The target is a DNA replication complex GINS family protein from Candidatus Micrarchaeota.

Target sequence: MADALPPETKLEIYRLVLQRYKDLINEKEALTISEIRQKVSPYNDLVRKIRDEITKDMVPYNSKTQFFDAAQRAISHVREIRTCEFAFSFWMSFEEIERLKIATAMDKAILLAALLRSLESEDVRVVVTSRGRPYVRFSTEERRYLFVPESGSLLVGEDALEVFSNDNVSYSFSDLMYENHEEQ

Starting minibinder: SMAELHDESQRIVREHPGESKAELIIRMFDFVDEKAKSLSPDDGRILLNMALNVLEKALRKRGESLFN

Co-folded model of the target and the binder:
Amino acid sequence: MADALPPETKLEIYRLVLQRYKDLINEKEALTISEIRQKVSPYNDLVRKIRDEITKDMVPYNSKTQFFDAAQRAISHVREIRTCEFAFSFWMSFEEIERLKIATAMDKAILLAALLRSLESEDVRVVVTSRGRPYVRFSTEERRYLFVPESGSLLVGEDALEVFSNDNVSYSFSDLMYENHEEQ
Amino acid sequence: SMAELHDESQRIVREHPGESKAELIIRMFDFVDEKAKSLSPDDGRILLNMALNVLEKALRKRGESLFN
């Protein structure tokens, strides 16, 4: 039984477990560009259920007139998910996020992007900076918005631009596109 | 809930500020091992990855790391 082991033996075991876990996670969770894009999945059953709940009083849903109101409800849903961080790269499924009510900033960004795609946004994307910070960018006819998954803030104008002043955009994606921004 | 387990992992590092890296590793893994008994394997992996991040951040504040 593990509890009967001397502390120094426990430590050796735990350090081996830690290194093995690090190696396995890095290998298993590495994704291609195509696989990352597919994480933004607007037709996922759970995304559709959340979308239907968000728009239950907007039937038939008209994105031309109702998108921003629906988007704010999607944002409110994502704000209820507690933000955590992982020691190693790890991608949570939407089922895990919704069941556990906790997720990384990246997983929250992917979920919101999928919800906004299901609300018929074609320009939404997850934006990831050089320091690995994720955001969700989307537009209405009137303005461009930047959602901050960790704080739940929705930024516009110079506040949104200021986010990138010392942390340049590295890449962005949705199910519809991937763009490398490293030279910008 | 997973949020409560996250809180507990944070409490472990907060309540033992004088313990060595080795002692904190043992505490955190013992915590995860005990709680994982009632979790699915997938949820246990999520808890472990999250708890290890809590520990790494606490160690980095004191100039240490799990990986050095």

All structures and binding effects here are computed, not measured.

The first mutant changes the binder's histidine 6 to phenylalanine. His6 hydrogen-bonds to the target's Arg82 and rests against Arg82, Cys84 and Ile102. Our model suggests that the replacement hardly affects recognition. Phe6 gives up the hydrogen bond but keeps the packing, which may be enough here. The starting design remains the reference, the best design so far.

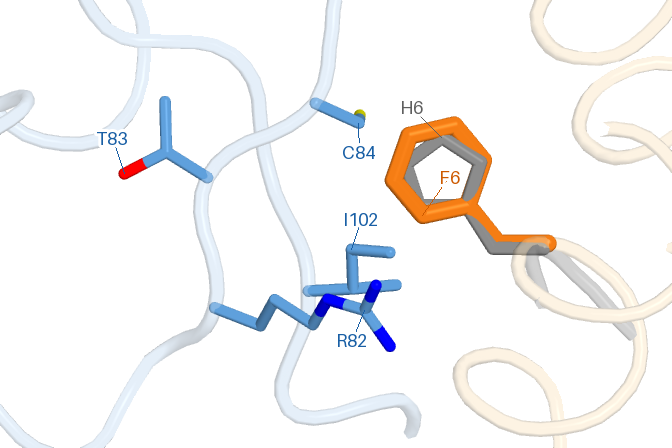
Histidine 6 to phenylalanine, with the old side chain in gray, the new one in orange, and target Arg82, Cys84 and Ile102 in blue. Dashes in these pictures mark polar contacts in a single prediction; the text goes by what most predictions agree on, which may be fewer bonds.

Next comes lysine 21 to arginine, where the binder's lysine lies near the target's like-charged Arg15. With this replacement, the binder is predicted to track the reference closely. Arginine is also positive, so any repulsion presumably persists. Lys21 stays.

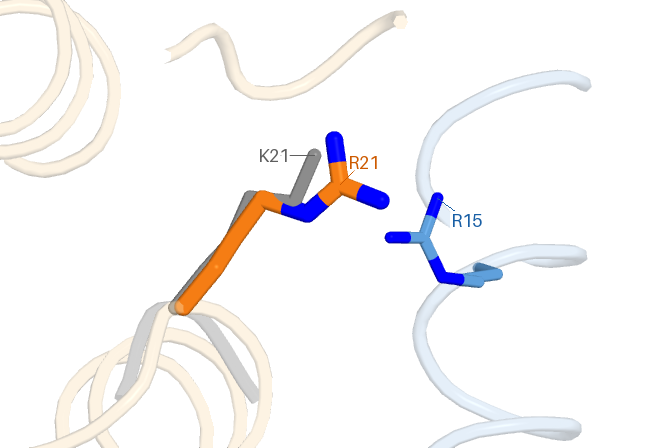
Lysine 21 to arginine, beside target Arg15.

Methionine 2 to tyrosine alters a binder residue that leans on the target's Leu100 and Ile102. Applied to the reference, it strongly disfavors predicted binding. No reliable complex emerges, perhaps because a rigid ring cannot settle where flexible methionine does.

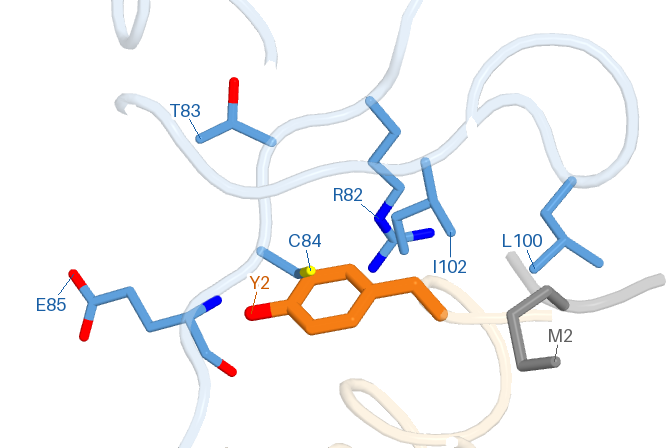
Methionine 2 to tyrosine, overlaid on the reference pose near target Leu100 and Ile102.

Asparagine 53 to glycine removes a side chain that lies against the target's Glu85, Phe86 and Ala87 and hydrogen-bonds to the Phe86 backbone. The model suggests that this enhances recognition. Gly53 only grazes that loop, while binder Ile26 gains contact with target Leu11, and binder Asn49 with target Phe88. Less bulk may let the helix seat more comfortably. This mutant becomes the reference.

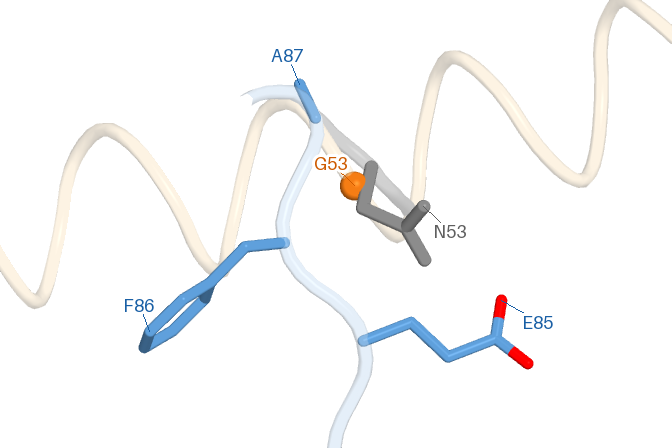
Asparagine 53 to glycine, facing target Glu85, Phe86 and Ala87.

The next mutant pairs phenylalanine 29 to leucine with aspartate 33 to glutamate. The binder's Phe29 covers the target's Tyr14, Val17 and Leu18, and its Asp33 hydrogen-bonds to Tyr14. With both included, the binder is expected to perform about like the reference. Leu29 still reaches Tyr14 and Leu18, whereas Glu33 merely brushes Tyr14. The remaining hydrophobic contact may suffice, but neither replacement is kept.

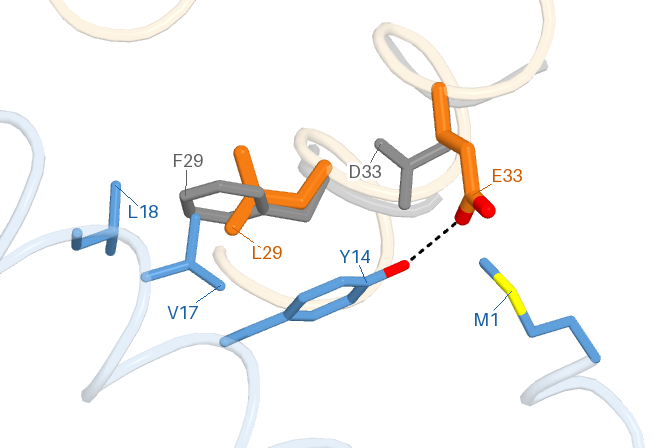
Phenylalanine 29 to leucine and aspartate 33 to glutamate, around target Tyr14, Val17 and Leu18.

Leucine 48 to phenylalanine enlarges a binder side chain that rests on the target's Tyr21. In the reference, this sharply disfavors computed binding. The model cannot place the binder with confidence, so there may be too little room for a second ring beside Tyr21.

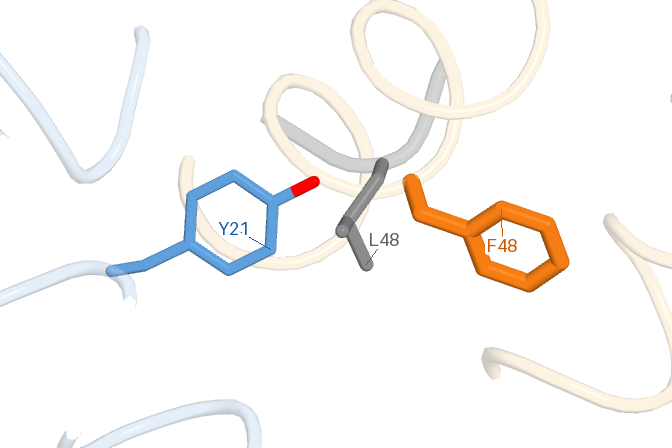
Leucine 48 to phenylalanine, overlaid on the reference pose at target Tyr21.

Glutamate 56 to methionine changes a binder position with no lasting target contact. Our model indicates that it improves recognition. Met56 reaches the target's Ala87, while binder Arg45 gains contact with target Tyr21, and binder Leu52 with target Phe88. Trading a charge for a flexible, greasy chain probably extends the hydrophobic interface. The new reference carries both Gly53 and Met56.

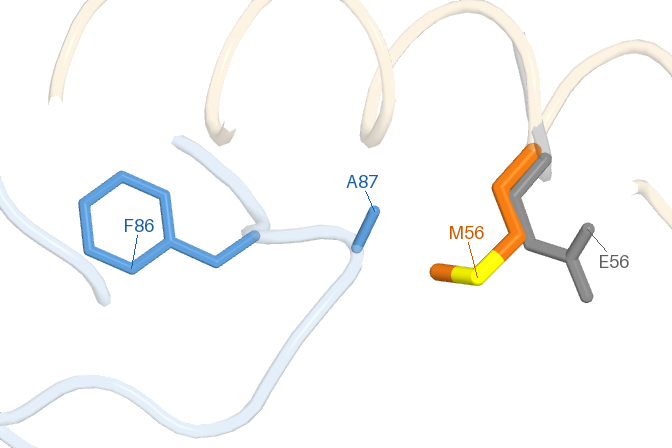
Glutamate 56 to methionine, near target Phe86 and Ala87.

Phenylalanine 29 to tyrosine adds a hydroxyl to the binder ring lying on the target's Tyr14, Val17 and Leu18. As long as it is present, the binder is predicted to fall far short of the reference. Its placement becomes uncertain. Since leucine was tolerated in the earlier pair, the extra length or polarity is the likely problem.

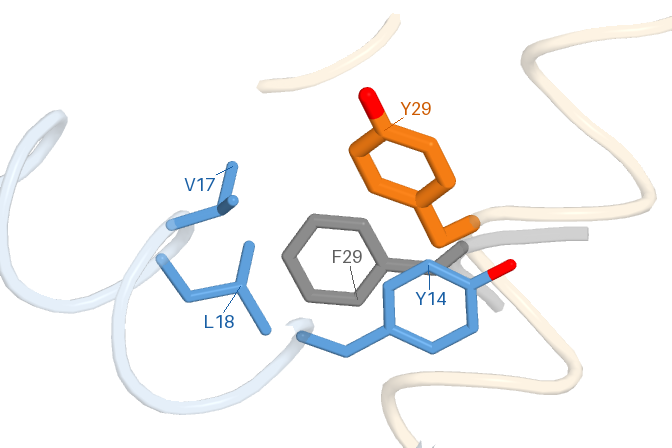
Phenylalanine 29 to tyrosine, with target Tyr14, Val17 and Leu18.

Histidine 6 to phenylalanine now returns on the updated reference, where His6 still hydrogen-bonds to the target's Arg82 and touches Cys84 and Ile102. Applied here, it heavily disfavors predicted binding. Phe6 keeps the packing and loses the hydrogen bond just as before, so these contacts do not explain the difference. A replacement that looks neutral in one background need not be neutral in another.

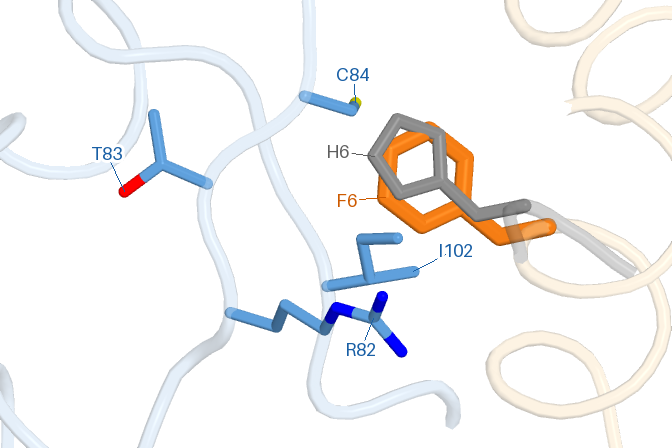
Histidine 6 to phenylalanine, beside target Arg82, Cys84 and Ile102.

Phenylalanine 67 to alanine trims a ring in the binder's tail that contacts the target's Leu18, Lys22 and Phe88. The model suggests that this severely hinders recognition. It finds no dependable arrangement, probably because a methyl group cannot span the surface that the ring covered.

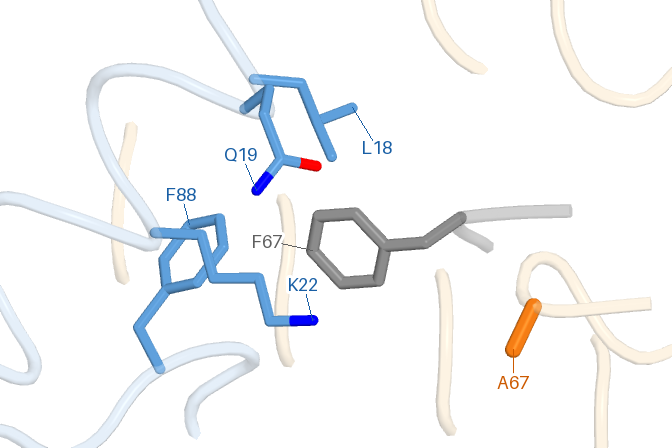
Phenylalanine 67 to alanine, overlaid on the reference pose near target Leu18, Lys22 and Phe88.

Another mutant combines glycine 53 to phenylalanine with phenylalanine 67 to glycine. The binder's Gly53 skims the target loop from Glu85 to Ala87, while its Phe67 meets Leu18, Lys22 and Phe88. With this pair, the binder is expected to trail the reference badly. The complex is no longer well defined. Crowding at position 53 and lost packing at 67 are both plausible, and this mutant cannot separate them.

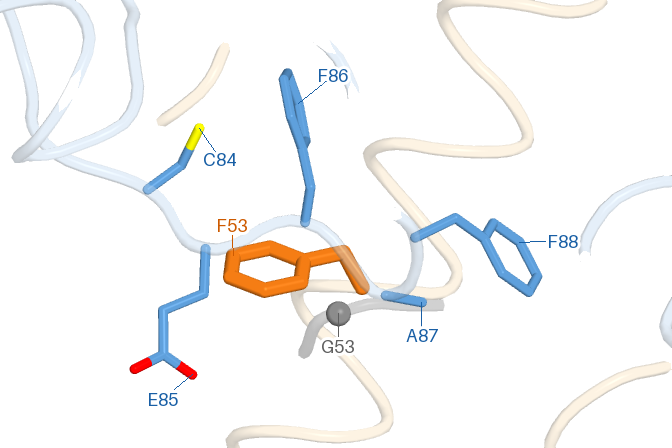
Glycine 53 to phenylalanine, overlaid on the reference pose along target Cys84 to Phe88.

Isoleucine 46 to valine shortens a binder residue nestled among the target's Phe86, Phe90, Glu96 and Leu100. Introduced into the reference, it greatly disfavors modelled binding. Val46 touches Met92 in place of Glu96 and keeps the other partners, while binder Arg45 loses target Tyr21. The smaller side chain may underfill this largely hydrophobic pocket.

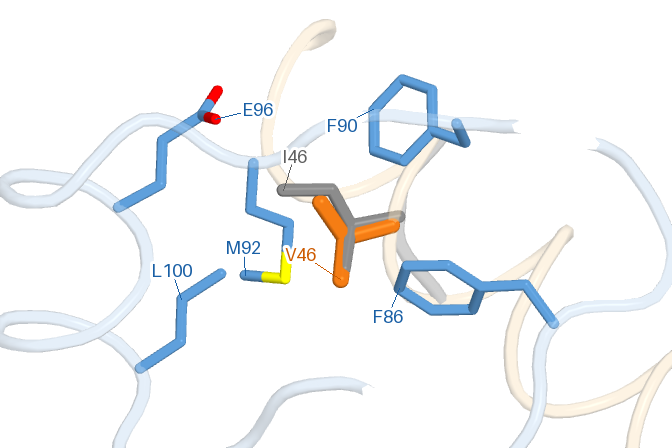
Isoleucine 46 to valine, among target Phe86, Phe90, Met92, Glu96 and Leu100.

Leucine 52 to arginine changes a binder residue that sits against the target's Leu18 and Phe88. Our model points to much poorer recognition. No convincing complex forms, probably because a long, charged side chain is costly to bury between hydrophobic neighbors.

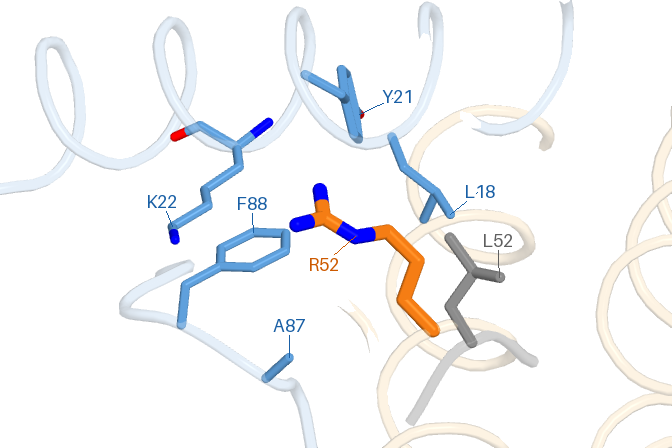
Leucine 52 to arginine, near target Leu18, Lys22 and Phe88.

Aspartate 30 to alanine arrives together with leucine 66 to phenylalanine. The binder's Asp30 forms a salt bridge with target Lys10 and a hydrogen bond with Tyr14, though it lies near the like-charged Asp3. Binder Leu66 touches target Leu18. With both replacements, the binder is predicted to underperform the reference by a wide margin. Its position is left unresolved, and the lost polar bonds, the added bulk or both could be responsible.

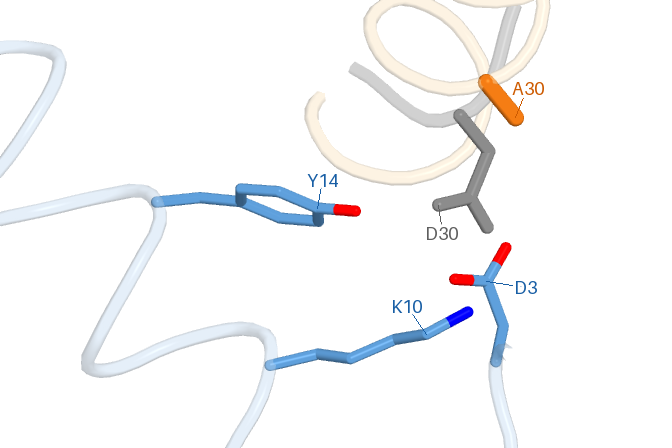
Aspartate 30 to alanine, overlaid on the reference pose with target Asp3, Lys10 and Tyr14.

Isoleucine 25 to valine shrinks a binder side chain resting on the target's Leu11. Applied to the reference, it disfavors predicted binding. Val25 keeps Leu11 and also reaches Tyr14, but neighboring binder Ile26 loses Leu11. The packing there may have loosened, and Ile25 stays.

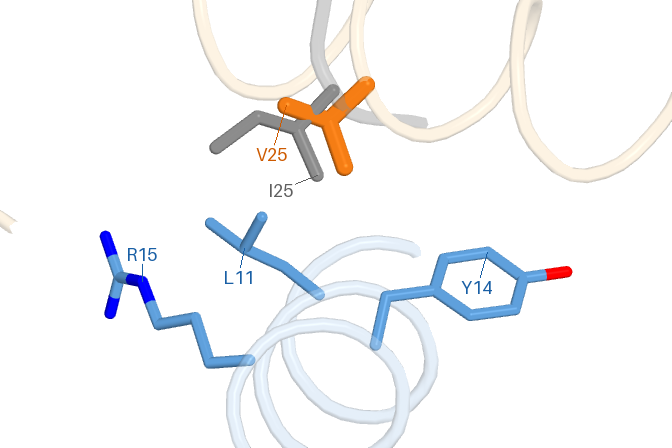
Isoleucine 25 to valine, with target Leu11, Tyr14 and Arg15.

Glutamate 19 to aspartate is paired with arginine 45 to tyrosine. The binder's Glu19 sits in a loop without steady target contact, and its Arg45 lies against target Tyr21. The model suggests that the pair enhances recognition. Asp19 makes no steady contact either, while Tyr45 meets both Tyr21 and Phe90. An aromatic ring plausibly suits those aromatic partners, although neither replacement is tested alone. Both join the reference.

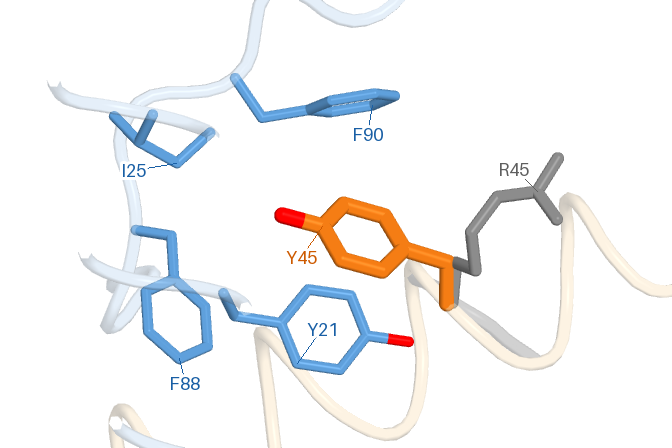
Arginine 45 to tyrosine, near target Tyr21, Phe88 and Phe90.

Glycine 53 to valine places a branched side chain where the binder only just meets the target's Glu85, Phe86 and Ala87. As long as valine is there, the binder is expected to lag far behind the reference. The model settles on no trustworthy complex. Together with the earlier gain from removing asparagine, this suggests that space against the loop is tight.

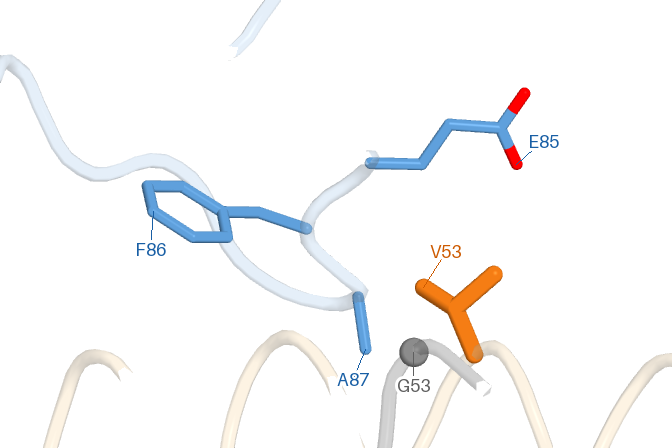
Glycine 53 to valine, facing target Glu85, Phe86 and Ala87.

The best design therefore carries Asp19, Tyr45, Gly53 and Met56. It is predicted to bind far better than the starting design, with a confidently modelled interface.

Final sequence: SMAELHDESQRIVREHPGDSKAELIIRMFDFVDEKAKSLSPDDGYILLNMALGVLMKALRKRGESLFN

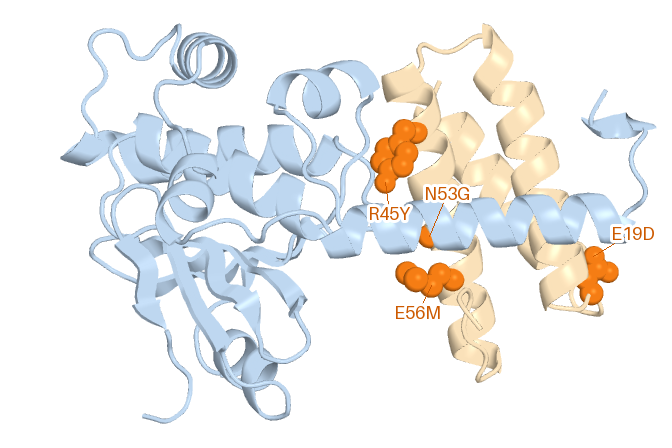
The final complex, with the target in pale blue, the binder in pale orange and the side chains that differ from the start as orange spheres.

For this target, the predictions favor closely fitted hydrophobic side chains. The binder's Ile25, Phe29, Leu48, Leu52 and Phe67 cover the target's helical face from Leu11 to Lys22 and the nearby Phe88. Binder Ile46 fills the pocket by target Phe86, Phe90 and Leu100, and binder Met2 rests on Leu100 and Ile102. Along the target loop, the model prefers glycine at binder position 53 and methionine at 56. Tyrosine at 45, tested only alongside Asp19, appears to suit target Tyr21 and Phe90.

Polar contacts complete the modelled interface. Binder His6 and Asp7 engage target Arg82, binder Asp30 pairs with Lys10 and Tyr14, and binder Asn49 hydrogen-bonds to the backbone of Ala87 and Phe88, though of these only His6 is varied alone. The predictions argue against shrinking binder positions 25, 46 or 67, and against rings at 2 or 48, a hydroxyl on the ring at 29, arginine at 52 or bulk at 53.